Scientist: The target is a HigA2-like helix-turn-helix domain-containing protein: MEIISLNNLDSAGIKTKLLYIINKIVEKNAWTQAFAAEKLGIDQPKVSQIKNGKIDGFSLERLLGFLKKLDHEITITMTESQEIKSEAEKVKHEVESQ

The starting antibody Fv, with heavy (HC) and light (LC) chains each numbered sequentially, is: VH: QVQLQESGPGLVKPSETLSLTCTVSGFSGNSNIIHWVRQAPGKGLEWLGVIFSPDDAEYNTPFTSRLTISVDTSKNQFSLKLSSVTAADTAVYYCARSVGMPLEHWGQGTLVTVSS VL: EIVLTQSPDFQSVTPKEKVTITCRASQSVEKLLHWYQQKPDQSPKLLIKHATESVSGIPSRFSGSGSGTDFTLTINSLEAEDAATYYCQQSDNLPYTFGQGTKLEIK

This is the structural model for those sequences.
């Protein structure tokens, strides 16, 4: 099970971490570039880009799709920060008193 | 080709901070996953940590309180800072780039001696 | 953390002999086990990746086998330049770990 915290990561950081996980799965299975390409539904040059960490060729959506093709389940957990929740409650209270 | 070069002072006094730089060339504009490994004289290899992106570094357990790994992505320049050093921190320090999972590209290493 | 134990720690060998070095992991690392050669005063050099895969530029006399917890590096017909220290390393889980090393010397 891999857990990625998105806090303090920008888009490039998230993509880098997802590429690392995808590469780990591919290499754990000892697949050739040709087989990995077939499994991911991309051509071999794109597999080479994934292996070499070239993140600018891949959207976040596409990287998540690769994990699903690799039979991985993805769970996104979101919790409201205490500061944001307090501000929302403060605004709601002010509106109701008008 | 990918080249890694470590640099920094060869001598550091006890209790001070060891500071090293690794410059990576050959992969401009791409994401680089850089590891730091050290080797005390006559001893084996010890993995120190890895940096995936500016805010995403992971450290070996004994070093979590003393070690900081950082990157300036515009320069492909990676830094290691180890605080409160002792003689036990005397070692050759390597940076290495992973390609896939193995550490395929290594710098030449730089010796850091901790001595009064 | 995953402990890698190499055997032997040291071996003195005659050129042209077959040499085997073992690495045992404290838990399965599947195929995420790599072998490095380090000559005196040099950086480690990747020899075998993913337990069994050859690396470009490495002589064919080097081969790897194993999966899970038990791994072997084999040098068929040892040459004098193979005198070095050999390390296994796992990348299945952070922190990455290395075996303690096996030093080969030529008789």

All structures and binding effects here are computed, not measured.

What does HC S31T/F52L do to binding?

Colleague: It is predicted to impair binding severely. HC Ser31 in CDR-H1 hydrogen-bonds to target Thr16, and HC Phe52 in CDR-H2 lies against target Lys17 and Tyr20. Threonine adds a methyl and leucine removes an aromatic face, but the mutant has no reliable pose to show which matters.

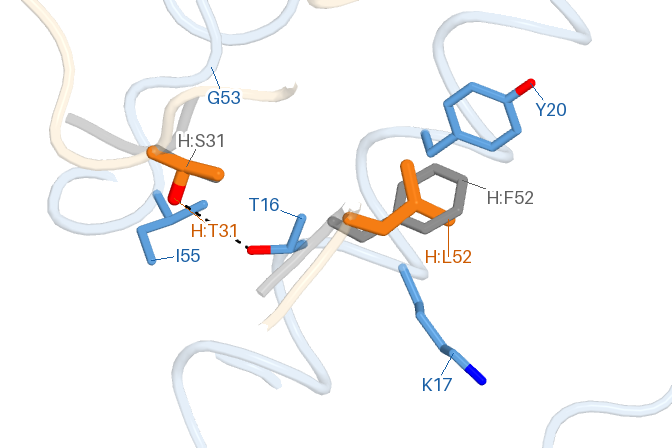
HC S31T/F52L, with old side chains gray, new ones orange, and target Thr16, Lys17, Tyr20 and Gly53 blue. The close-ups each come from a single predicted structure, whose polar contacts are dashed; some don't hold up in repeat predictions, and the text doesn't count them.

Scientist: Would HC I33N/F52L be a stronger or weaker candidate?

Colleague: Much weaker, the predictions suggest. HC Ile33 in CDR-H1 contacts target Thr16 and Tyr20, a patch that polar asparagine may suit poorly. The new contacts are uncertain, and F52L, common to both mutants, could also be responsible.

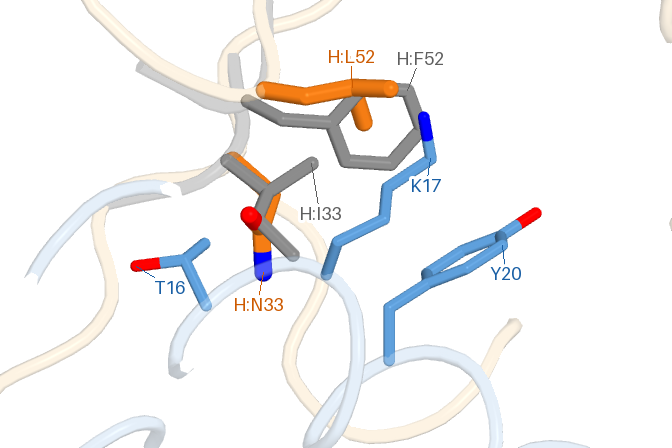
HC I33N/F52L overlaid on the earlier pose, with target Thr16, Lys17 and Tyr20.

Scientist: Would HC M101L with LC L32S/D92F make the binder better?

Colleague: Probably not; predicted binding is far worse. HC Met101 in CDR-H3 and LC Leu32 in CDR-L1 cover the target helix around Lys24 and Glu27, while LC Asp92 in CDR-L3 pairs with target Lys28. No dependable pose emerges, but losing nonpolar bulk and a complementary charge plausibly hurts.

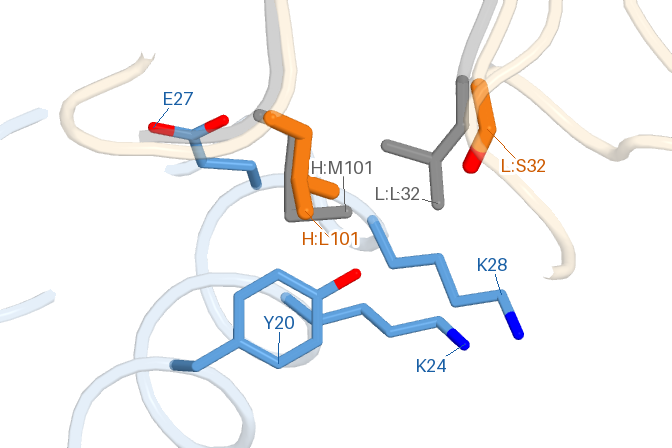
HC M101L and LC L32S overlaid on the earlier pose, with target Tyr20, Lys24, Glu27 and Lys28.

Scientist: Would HC F52Y/D56N with LC K31L/L32N bind more weakly or more strongly?

Colleague: Far more weakly, by prediction. Neutralizing HC Asp56 in CDR-H2 forfeits its salt bridge to target Lys17, and LC Leu32 turns polar. HC Phe52 gains a hydroxyl, while LC Lys31 in CDR-L1 has no stable contact to lose. Without a trustworthy structure, the cause stays open.

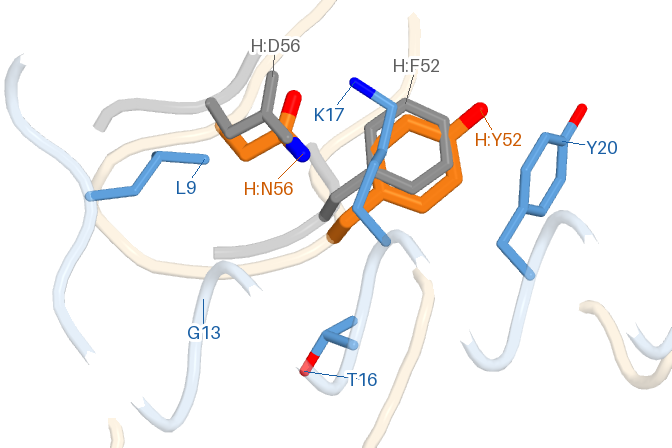
HC F52Y/D56N overlaid on the earlier pose, with target Leu9, Lys17 and Tyr20.

Scientist: What does HC M101L with LC L32S/D92F/Y96F do?

Colleague: It greatly impairs modelled binding. The additional substitution removes the hydroxyl through which LC Tyr96, in CDR-L3, bonds to target Tyr20. Its cost is unclear, since the pose is unresolved and the other three already fare badly together.

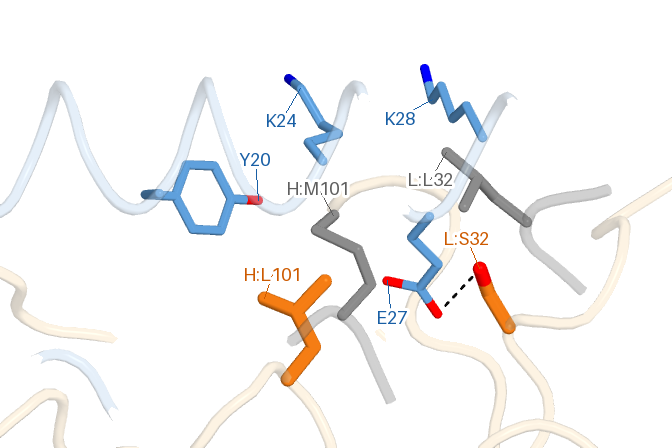
HC M101L and LC L32S, with target Tyr20, Lys24, Glu27 and Lys28.

Scientist: Is HC S31A/V99W a stronger or weaker candidate?

Colleague: Stronger, the predictions suggest, and it becomes the working design. In CDR-H3, HC Val99 touches only target Lys51, whereas tryptophan spreads across target Thr16, Leu19, Tyr20 and Gly53. HC Ala31 gives up serine's bond to target Thr16, but bonds backbone to backbone with Gly53 and touches Ile55. The large ring probably fills space between helix and loop, though either substitution may contribute.

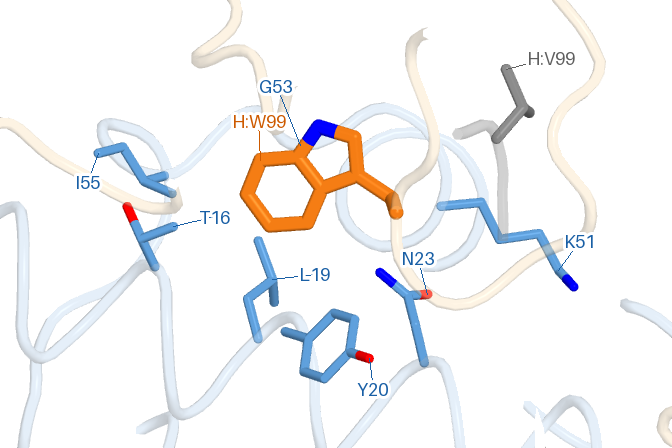
HC V99W, with the old binder overlaid on the new pose, beside target Thr16, Leu19, Tyr20, Lys51 and Gly53.

Scientist: Would LC H50N/L94S improve on that?

Colleague: Probably not; it is predicted to be worse. In CDR-L2, LC Asn50 keeps histidine's hydrogen bond to target Glu27 but loses its packing there. In CDR-L3, serine drops LC Leu94's glancing contact with target Tyr20. Some HC packing also disappears, so the cost may be distributed.

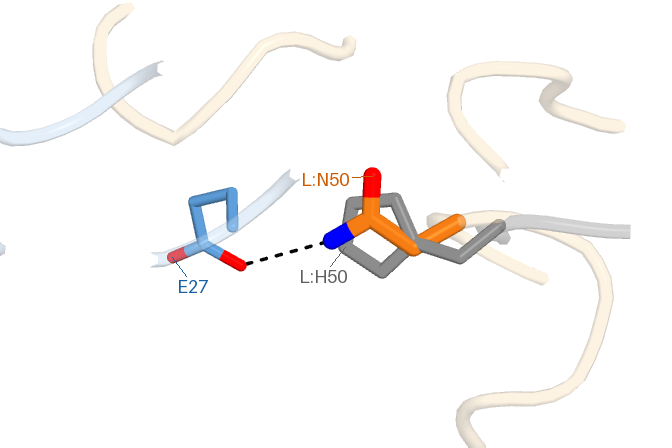
LC H50N beside target Glu27.

Scientist: Would LC E30D/H50N/D92E bind more weakly or more strongly than the working design?

Colleague: More strongly, by prediction, so all three are carried forward. Their contacts stay the same: LC Asp30 in CDR-L1 touches target Lys28, LC Asn50 bonds to target Glu27, and LC Glu92 bridges to Lys28. Elsewhere, HC Asn30 in CDR-H1 gains hydrogen bonds to the target backbone at Gly53 and Ile55. Changing the acids' lengths while keeping their charge may let the antibody settle differently. H50N is evidently tolerated in this company.

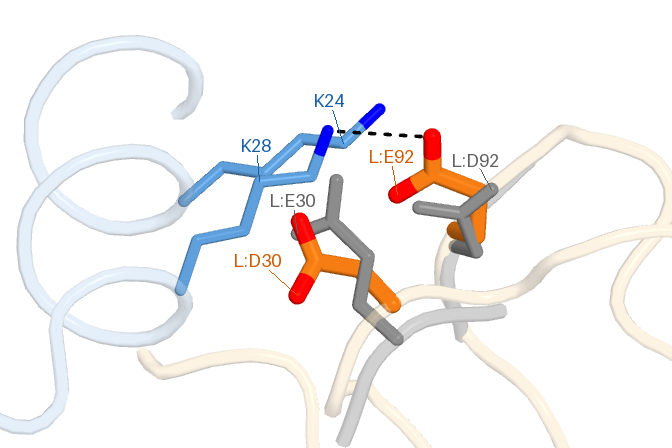
LC E30D/D92E with target Lys24 and Lys28.

Scientist: What does HC M101L with LC N50H/E92Y do to binding?

Colleague: It sharply impairs predicted binding. LC Tyr92 retains the backbone bond to target Lys24 but cannot form the salt bridge to Lys28. HC Leu101 touches target Tyr20 and Lys24 instead of Glu27, while LC His50 keeps asparagine's contacts. I suspect the lost charge pair and altered packing.

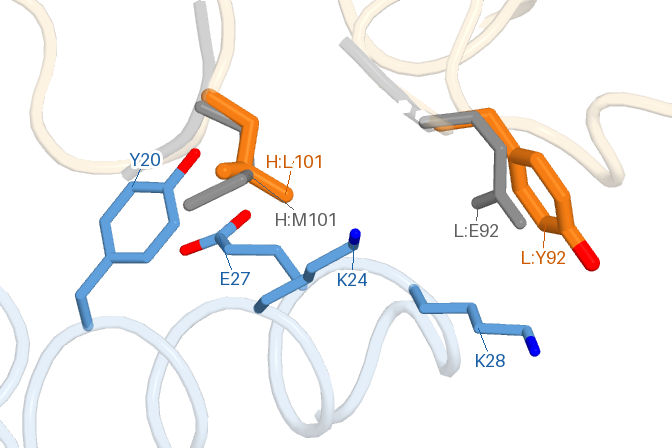
HC M101L and LC E92Y, with target Tyr20, Lys24, Glu27 and Lys28.

Scientist: Would HC S53N/D56W/R97T be a stronger or weaker candidate?

Colleague: Much weaker, as modelled. HC Trp56 rests against target Lys17, lacking aspartate's salt bridge and its contact with target Leu9. HC Thr97 in CDR-H3 loses arginine's bond to the target Asn52 backbone, and HC position 53 in CDR-H2 only grazes the target either way. HC Asn30 also loses its bonds to the target backbone, so several losses may add up.

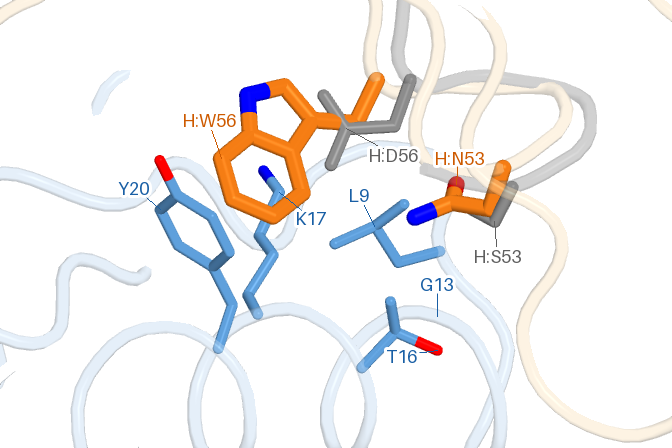
HC S53N/D56W with target Leu9, Gly13, Thr16 and Lys17.

Scientist: Would HC G29A/N30L/D56S with LC N50D make it better?

Colleague: Probably not; the prediction is far worse, with no settled pose. HC Gly29 in CDR-H1 skims the target around Gly53, where room may be limited. Leucine cannot replace HC Asn30's side-chain hydrogen bonds, HC Ser56 lacks the charge for target Lys17, and LC Asp50 could repel target Glu27.

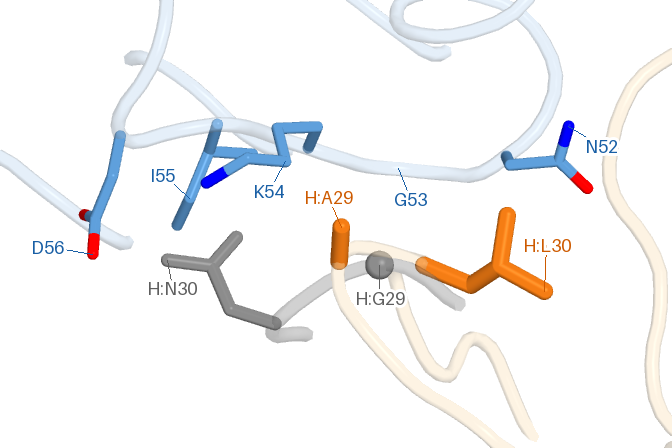
HC G29A/N30L overlaid on the earlier pose, with target Asn52 through Asp56.

Scientist: Would HC W99P with LC D30Y/L32K/Y96Q bind more weakly or more strongly?

Colleague: Far more weakly, by prediction. Proline removes both HC Trp99's ring and its backbone NH. The LC substitutions remove an acid and add a positive charge near target Lys24 and Lys28, and replace target Tyr20's hydrogen-bond partner. These are chemical inferences, as the mutant cannot be placed reliably.

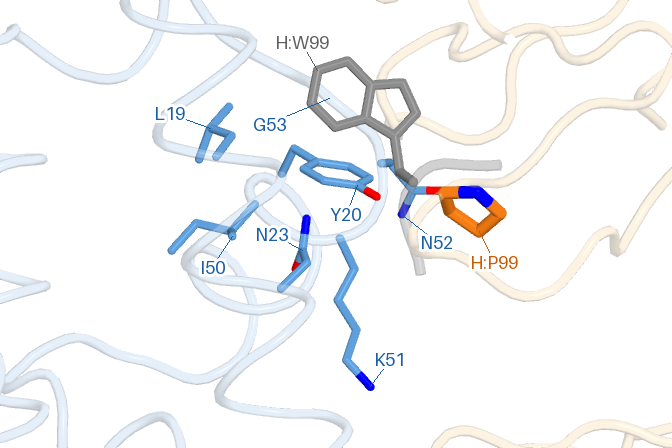
HC W99P overlaid on the earlier pose, with target Leu19, Asn23, Asn52 and Gly53.

Scientist: What does HC W99V with LC E92Y do?

Colleague: It impairs computed binding. HC Val99 reaches only target Asn52, giving up tryptophan's contacts with Thr16, Leu19, Gly53 and Ile55. LC Tyr92 again lacks the bridge to target Lys28. This fits a preference for bulk at one site and charge at the other, without separating them.

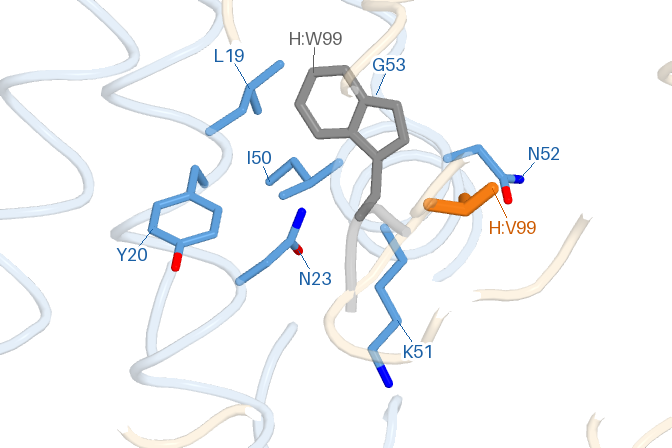
HC W99V with target Leu19, Tyr20, Asn52 and Gly53.

Scientist: Is HC A31S/I33L a stronger or weaker candidate?

Colleague: Weaker, the predictions suggest. HC Ser31 gains hydrogen bonds to target Gly53 but leaves Ile55, and neighbouring HC Asn30 loses its own bonds. HC Leu33 keeps target Tyr20 but misses Thr16, perhaps because it branches differently. New hydrogen bonds at one residue need not mean a net gain.

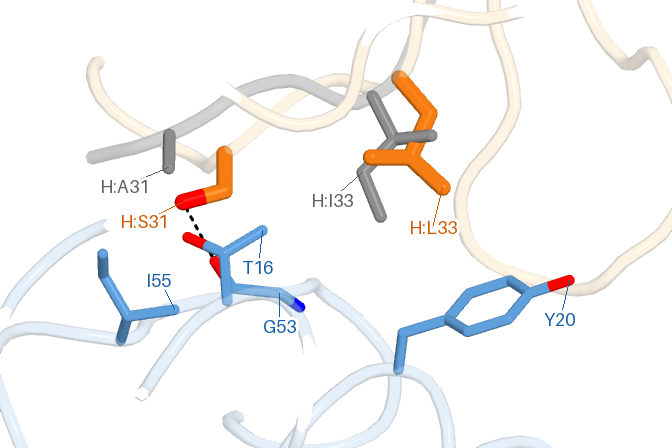
HC A31S/I33L with target Thr16, Tyr20, Gly53 and Ile55.

Scientist: Would HC N30T with LC L32Y/N50H make the binder better?

Colleague: Probably not; modelled binding is much worse. HC Thr30 touches target Asn52 and Lys54, without asparagine's bonds to target Gly53, Ile55 and Asp56. Target Glu27 loses both its contact with LC position 32 and its hydrogen bond from LC position 50. The fit seems to suffer in both regions.

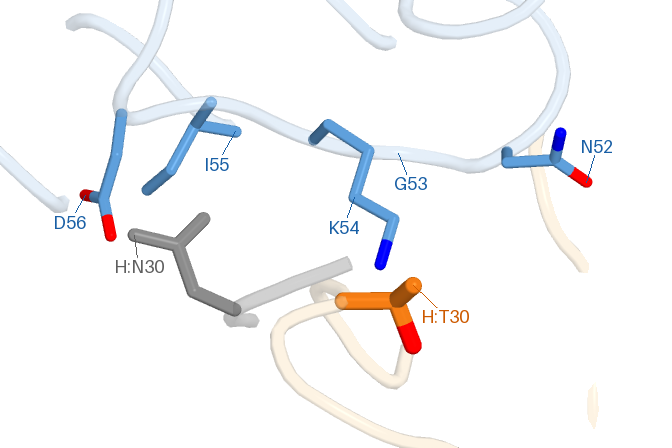
HC N30T with target Asn52 through Asp56.

Scientist: Would HC D55T/M101K with LC D30W bind more weakly or more strongly?

Colleague: More weakly, by prediction, though the contacts don't explain it. HC Thr55 in CDR-H2 trades packing against target Asn8 for a bond to its backbone. HC Lys101 still touches target Glu27, and LC Trp30 still touches target Lys28. Each substitution makes the binder more positive, which may suit this lysine-rich surface poorly.

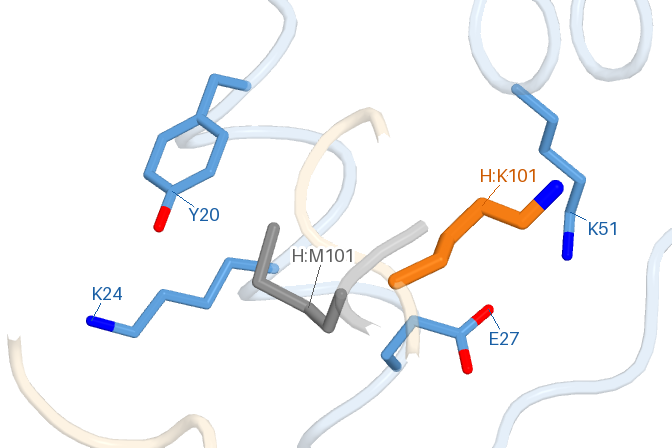
HC M101K with target Tyr20, Lys24, Glu27 and Lys51.

Scientist: What does HC G29R/N30H/S53G with LC N50D do to binding?

Colleague: It is expected to impair binding severely, and yields no credible pose. Larger residues at HC 29 and 30 may crowd the target's Gly53 loop, while HC Gly53 loses a side chain that has only marginal contact. LC Asp50 would again put an acid beside target Glu27.

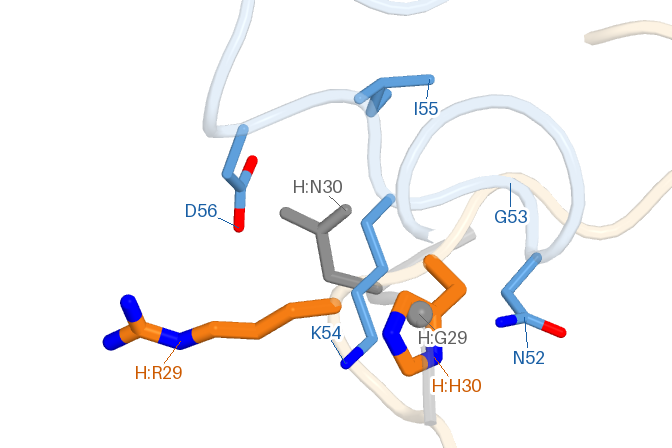
HC G29R/N30H with target Asn52 through Asp56.

Scientist: Would HC D55N/R97S/P102G with LC K31F be a stronger or weaker candidate?

Colleague: Stronger, as modelled, and it becomes the working design. LC Phe31 lies against target Lys28 and Ala30, where lysine makes no lasting contact. HC Asn55 keeps its packing against target Asn8 and adds a bond to that backbone. HC Gly102 in CDR-H3 only brushes target Glu27, but its flexibility may help HC Met101 gain a backbone bond there. HC Ser97 loses the bond to target Asn52, and some CDR-H1 contacts go too. The gains apparently outweigh this, though no single substitution can take the credit.

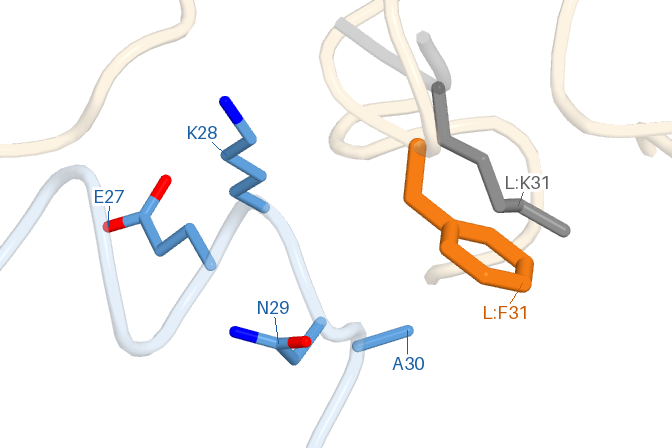
LC K31F with target Glu27, Lys28, Asn29 and Ala30.

Scientist: Which design is best overall?

Colleague: That one, predicted to bind far better than the start. It carries HC S31A/D55N/R97S/V99W/P102G and LC E30D/K31F/H50N/D92E: VH: QVQLQESGPGLVKPSETLSLTCTVSGFSGNANIIHWVRQAPGKGLEWLGVIFSPNDAEYNTPFTSRLTISVDTSKNQFSLKLSSVTAADTAVYYCASSWGMGLEHWGQGTLVTVSS VL: EIVLTQSPDFQSVTPKEKVTITCRASQSVDFLLHWYQQKPDQSPKLLIKNATESVSGIPSRFSGSGSGTDFTLTINSLEAEDAATYYCQQSENLPYTFGQGTKLEIK

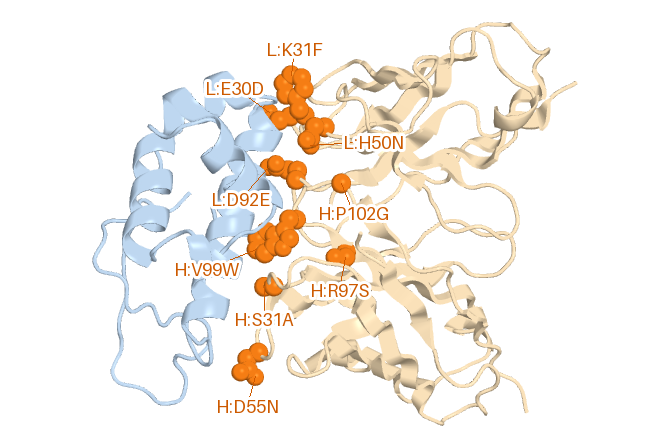
The final complex, with the target pale blue, the binder pale orange and side chains differing from the start as orange spheres.

Scientist: What does this target want from a binder?

Colleague: The predictions favor nonpolar packing along the target helix from Thr16 to Lys28. HC Ile33, Phe52 and Met101 surround target Tyr20, a large aromatic at HC 99 spans from target Leu19 to Ile55, and LC Phe31 and Leu32 cover the helix's end. They also favor acids facing the lysines: HC Asp56 for target Lys17, and LC Asp30 and Glu92 for target Lys28. Neutral hydrogen-bonding side chains complete the fit, with LC Asn50 at target Glu27, LC Tyr96 at target Tyr20 and HC Asn55 at target Asn8. Near the target's Gly53 loop, they favor keeping HC Gly29, Asn30 and Ala31.

They disfavor mutants that remove those acids, shrink the packing residues or make them polar, put an acid beside target Glu27, or add bulk at HC 29 and 30. Every mutant combines substitutions, so each positional preference remains an inference.